Engineer: The target is thioredoxin from Hokovirus HKV1: MYKLVETEEEFEDIVMNGEYDHICINFGTTFCSSCKIFQPIYESVSNMEKYKNIAFLKINMDKVDNVGELYNINKWPTIILLDKGDLKTTYNPYICYDKTLEKFEEYLCILNNDDLVNDSSDDF

The starting minibinder is: SLEKKLRALRRMMRDMLRLDAAKQGLTDPSAVEVRQRIRPDVVEVLVTVTRKVQEYKLFWKIVEFIHRMMKRLIKENGVPELIMRINVKN

A model of the two together, with the target as the first chain:
């Protein structure tokens, strides 16, 4: 199940609540045909039991542009993954109907291979 | 915990600033460093960047966004003060 984020404050609340270590964000726009083609794939993946620990978000940048701007999103659709606040990578789904689901699931596997980042040396 | 959430926000700021720098052609990760010190009465954040990074359009938008989130977070957890400093290195 994905959440449509309609305000910057909603995004802030999700990050600050800390319920999800893994966040997947789908950035799109209102008149994006590739976004429309990707949408059912995103919905299907967001409902899979094996991804229940991932917060799936969707942001329409025509309505809420500041979050995508902070991540320099300028091509749609764009997926980003956050792991405990760390930006792991960005991904632009290719609309290859036979393989888009497989490629998106491969992309999500990045979250399973996380190295632990414990950097108390960042204190001064 | 408060410390874990503050560390996540610090990393988010660093990553946003580094991503912006990389989009502008500056890929050296040492061009952006974000450090913090958490005390019972104050959280201090030291943002160390090159002059070029400070001059990018998104710099202050990113800093303001993270500052607002950190300030809200520490207020909700009973820490009265957040100090964020920008250190420009050559």

All structures and binding effects here are computed predictions, not measurements.

In the first round, what do D to S at position 15 and M to V at position 16 do?

Analyst: Predicted affinity is higher, and this design becomes the running best. In the binder's first helix, D15 sits near the like-charged target D86. Serine plausibly relieves that repulsion while keeping the hydrogen bond to the backbone of target L87. The smaller V16 still touches target Y71 but leaves L70. Binder arginines also shift, giving up salt bridges to target D86 and gaining bonds to D119 and D123. Neither mutation can be credited alone.

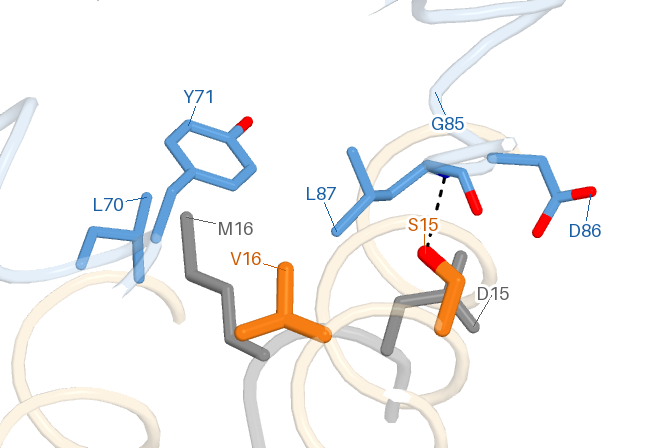
D to S at position 15 and M to V at position 16 near target Y71, D86 and L87, with old side chains gray, new ones orange and target residues blue. The close-ups each come from a single predicted structure, whose polar contacts are dashed; the text follows the consensus of the predictions, so the two can differ.

Engineer: What about R to D at position 14 with R to Y at position 37?

Analyst: Predicted binding is weaker, so both are dropped. Binder R14 forms a salt bridge with D122 in the target's acidic tail, whereas aspartate finds no stable partner and probably meets repulsion. On the binder's first strand, Y37 rests against target F124 just as arginine does, which makes position 14 the likelier cause.

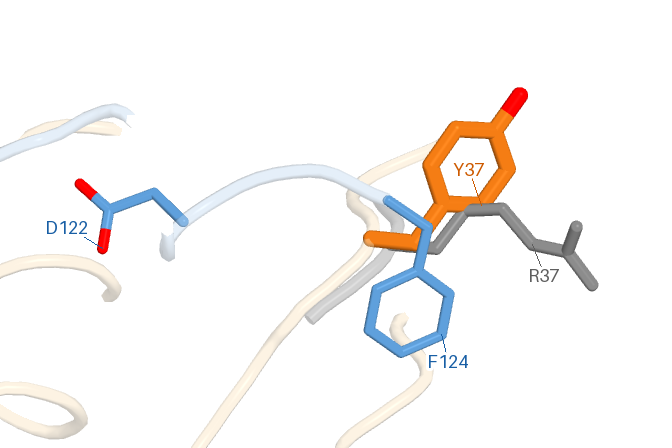
R to Y at position 37, with target D122 and F124.

Engineer: And R to Q at position 11 with R to H at position 37?

Analyst: The pair is predicted to diminish binding and is not kept. Binder R11 lies along the target's K84 to D86 stretch, hydrogen-bonding to the K84 backbone and forming a salt bridge with D119. Glutamine keeps a hydrogen bond to D119 but loses the charge pairing and the K84 contact. Binder H37 still meets target F124, so the visible losses are at position 11.

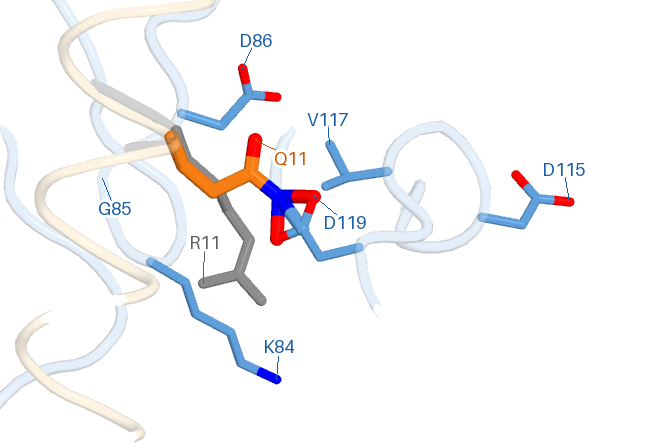
R to Q at position 11, with target K84, G85, D86 and D119.

Engineer: How does R to L at position 11 fare with L to M at position 58?

Analyst: Predicted affinity is lower, and the running best stands. Leucine cannot make arginine's polar bonds and touches only target D86. In the binder's third helix, M58 gives up leucine's contact with target N72 and merely grazes E69 and L70. Either mutation could contribute.

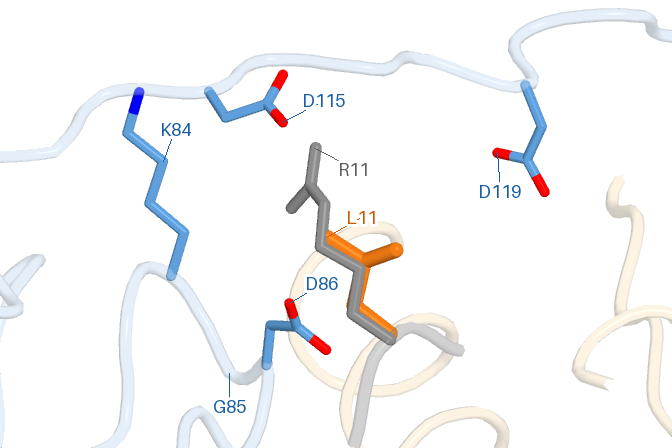
R to L at position 11, with target K84, D86 and D119.

Engineer: What does R to T at position 11 do alone?

Analyst: It gives weaker predicted binding and is discarded. Threonine touches target G85 and D86 and hydrogen-bonds to D119, but the salt bridge and the bond to the K84 backbone disappear. With this position isolated, I infer that arginine's reach and charge provide something a small polar group cannot.

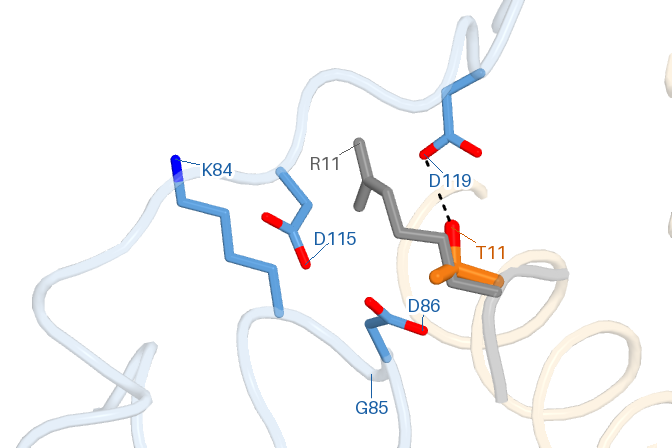
R to T at position 11, with target K84, G85, D86 and D119.

Engineer: And R to Y at position 14?

Analyst: Predicted affinity is lower, so arginine stays. Tyrosine loses the salt bridge to target D122 and makes no lasting contact. Binder R10 picks up D122, but it and binder R7 lose their bonds to the backbone of target D119. Like the aspartate round, this suggests that position 14 needs positive charge facing the tail.

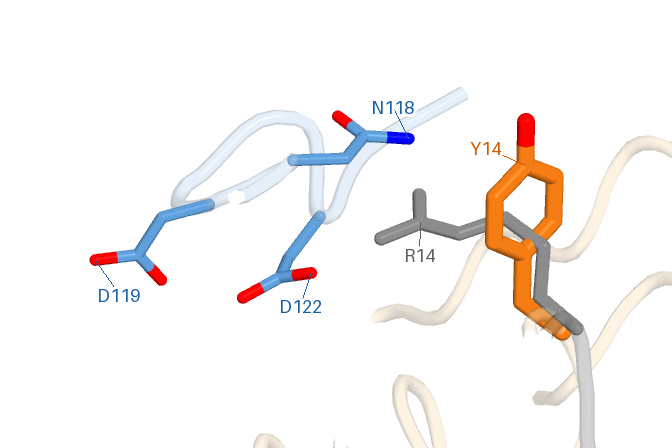
R to Y at position 14, with target N118, D119 and D122.

Engineer: What happens with R to H at position 10 and M to N at position 12?

Analyst: Predicted binding is about the same, and the running best is unchanged. Binder H10 rests against target D122 in place of arginine's salt bridges to D119 and D123. Binder N12 loses methionine's contact with target V15, but keeps the backbone bond to G85 and adds hydrogen bonds to G85 and Y71. These may offset the lost hydrophobic packing.

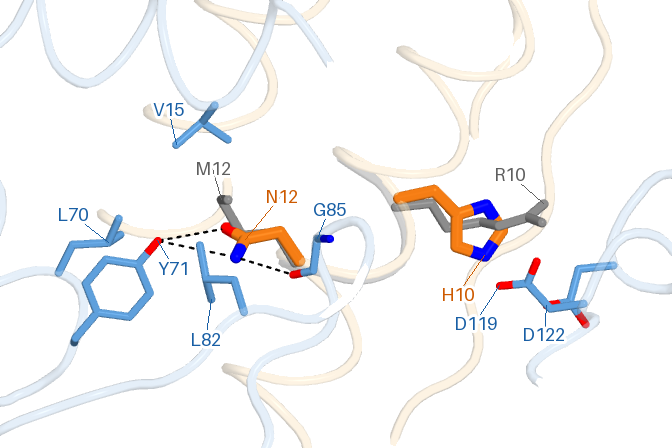
M to N at position 12 and R to H at position 10, with target V15, Y71, G85, D119 and D122.

Engineer: And R to H at position 10 by itself?

Analyst: Again predicted affinity is essentially level, and the mutation is not kept. Histidine only brushes target D122, and the bonds to D119 and D123 vanish. Perhaps neighboring binder arginines hold the tail well enough. Since this mutation is neutral alone, asparagine at position 12 also appears tolerated.

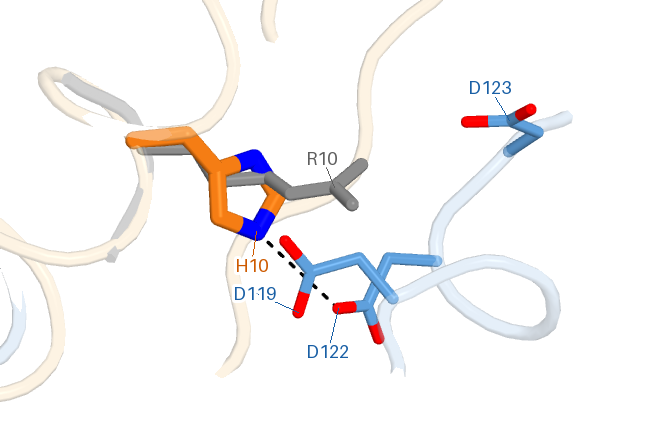
R to H at position 10, with target D119, D122 and D123.

Engineer: What about F to H at position 65?

Analyst: Predicted binding holds steady, so phenylalanine remains. From the binder's third helix, F65 lies against target E8, F11 and L70. Histidine keeps E8 and L70 and trades F11 for a hydrogen bond to E12. A site that mixes hydrophobic and acidic groups seems to accept either ring.

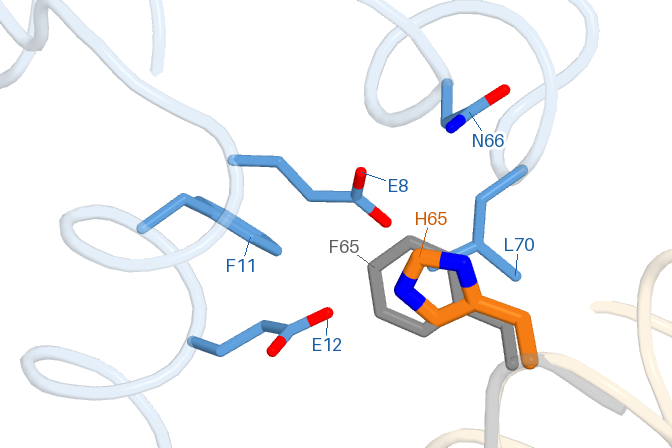
F to H at position 65, with target E8, F11, E12 and L70.

Engineer: How about R to D at position 11 with L to S at position 58?

Analyst: Predicted affinity is far lower, and both are rejected. No reliable bound arrangement emerges, so there are no new contacts to interpret. Aspartate would put negative charge near target D86 and D119, and serine would shrink the side chain that meets target N72. Repulsion fits the earlier results at position 11, but the effects are not separated.

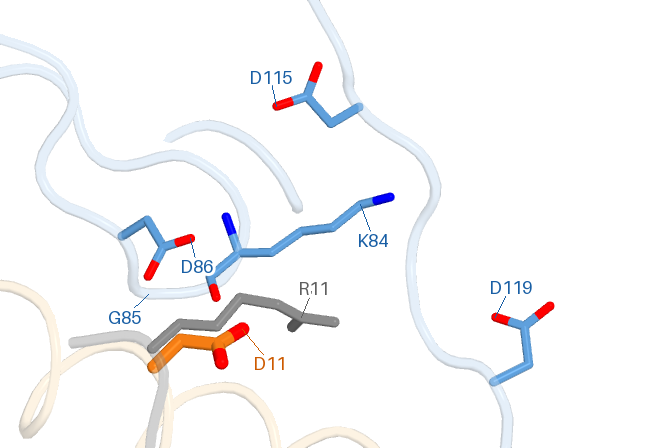
R to D at position 11, with target K84, D86 and D119.

Engineer: What do K to A at position 4 and Q to Y at position 36 do?

Analyst: Together they are predicted to diminish binding, and neither carries forward. Alanine removes the first helix's salt bridge to target D21. On the binder's first strand, Q36 makes backbone hydrogen bonds with target D122 and F124, while Y36 instead leans on S121. Binder R10 and R14 also lose salt bridges to the tail. The bulky ring may displace the tail, though the lost lysine could matter too.

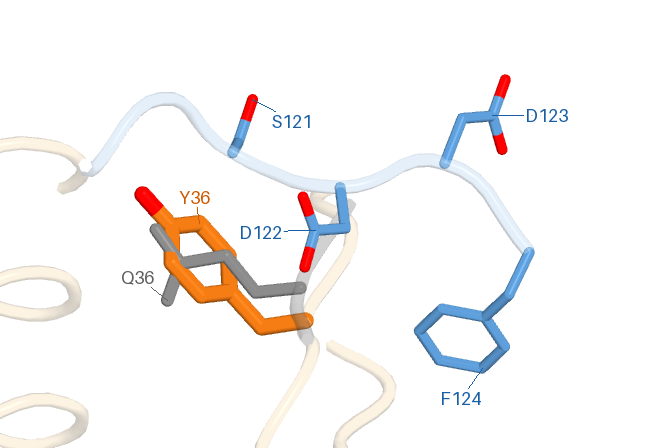
Q to Y at position 36, with target S121, D122 and F124.

Engineer: And M to K at position 12?

Analyst: Predicted binding is much weaker, so methionine stays. Binder M12 touches target V15, and its backbone bonds to G85. With lysine, the complex cannot be modelled with confidence. Since neutral asparagine appears tolerated, the likely problem is placing a charge in this partly hydrophobic spot.

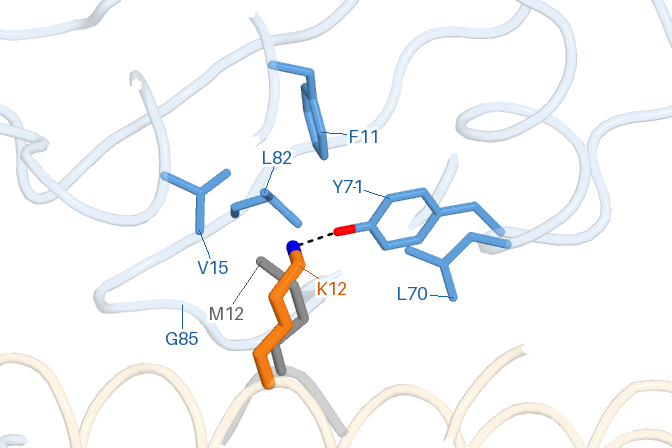
M to K at position 12, with target V15, Y71 and G85.

Engineer: What about R to Y at position 10 with F to R at position 65?

Analyst: The pair has lower predicted affinity and is set aside. Binder Y10 trades the bonds to target D119 and D123 for a hydrogen bond to D122. Binder R65 gains salt bridges to target E8 and E12 and a bond to the N66 backbone, but leaves F11. Nearby, binder M69 loses target V15. The new polar bonds may not repay the lost packing, but the contacts do not settle which mutation is responsible.

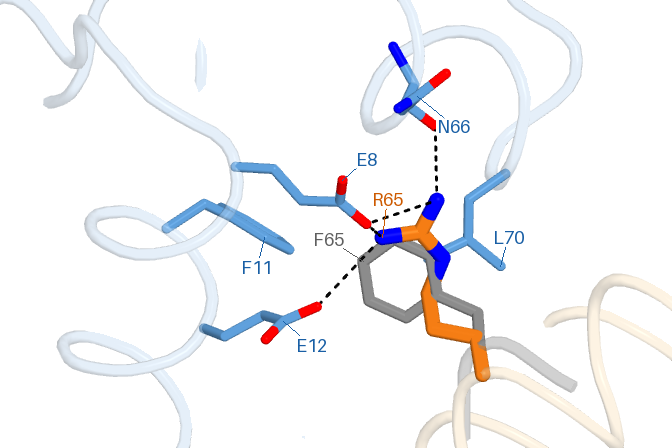
F to R at position 65, with target E8, F11, E12, N66 and L70.

Engineer: And K to R at position 5 with S to N at position 15?

Analyst: Predicted binding is far weaker, and the running best holds. Binder K5 lies against target M16 and bonds to its backbone, while binder S15 fits against target D86 and L87. Both replacements are larger, so crowding is possible, but without a trustworthy modelled complex the cause remains unclear.

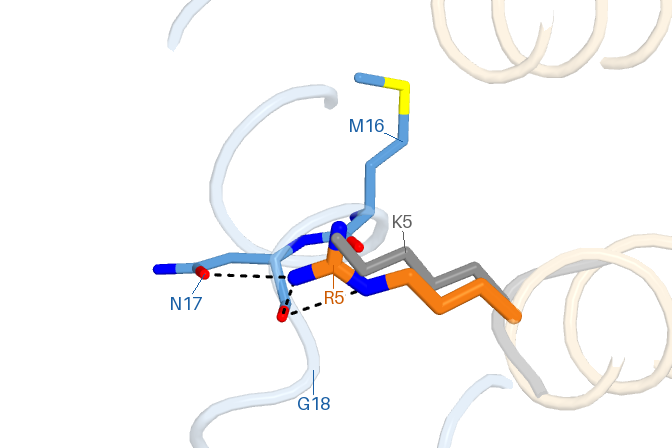
K to R at position 5, with target M16, N17 and G18.

Engineer: What does A to V at position 8 do?

Analyst: It is predicted to boost binding and joins the running best. In the binder's first helix, alanine scarcely reaches target K84 and G85, whereas valine packs against K84, plausibly filling a small gap. Binder L9 gains contact with target M16, and binder R14 adds a salt bridge to target D119. The gain comes despite binder K4 losing target D21 and binder K5 losing its bond to the target M16 backbone.

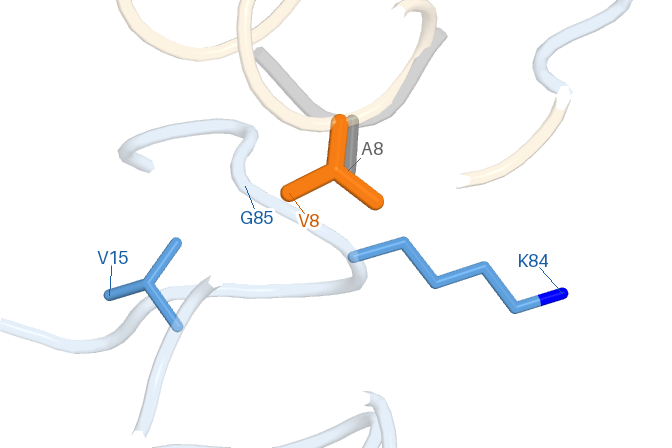
A to V at position 8, with target V15, K84 and G85.

Engineer: And E to Y at position 3 with R to V at position 7?

Analyst: Predicted affinity is about unchanged, so neither is adopted. Binder Y3 replaces a like-charge encounter with target D123 by a hydrogen bond and packing. Binder V7 touches target D119 but loses arginine's salt bridges to D119 and D123. A gain and a loss may cancel here.

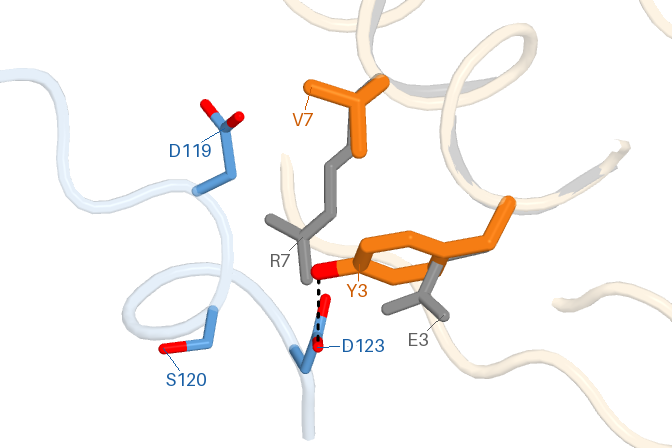
R to V at position 7 and E to Y at position 3, with target D119, S120 and D123.

Engineer: Which design is best overall?

Analyst: The one carrying A to V at position 8, D to S at position 15 and M to V at position 16. Its predicted binding is far stronger than the starting design's, and its interface is modelled with confidence. Its sequence is: SLEKKLRVLRRMMRSVLRLDAAKQGLTDPSAVEVRQRIRPDVVEVLVTVTRKVQEYKLFWKIVEFIHRMMKRLIKENGVPELIMRINVKN

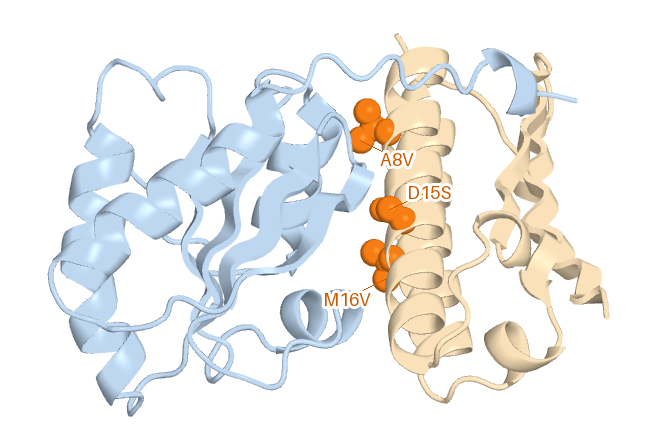
The final complex, with the target pale blue, the binder pale orange and side chains that differ from the start as orange spheres.

Engineer: What does this target want from a binder?

Analyst: The predictions favor a first helix that offers positive charge to the acidic tail, especially binder R11 and R14 facing target D119 and D122. Position 10 is more forgiving, accepting histidine. Along target K84 to L87, they favor valine at binder position 8, an uncharged residue at 12 and a small, neutral serine at 15, the last supported only together with valine at 16.

The binder's first strand holds the tail's end, with Q36 bonding to the backbone of target F124. In the third helix, a ring at position 65 suits the patch around target L70. Binder M69 and L73 cover target M16, while binder R68 and R72 pair with target E8, E12 and D13, though no round tests those positions.

The predictions argue against acidic or neutral replacements at positions 11 and 14, and against lysine at 12. Less certainly, because they are tried only in pairs, they also disfavor bulkier residues at 5, 15 and 36.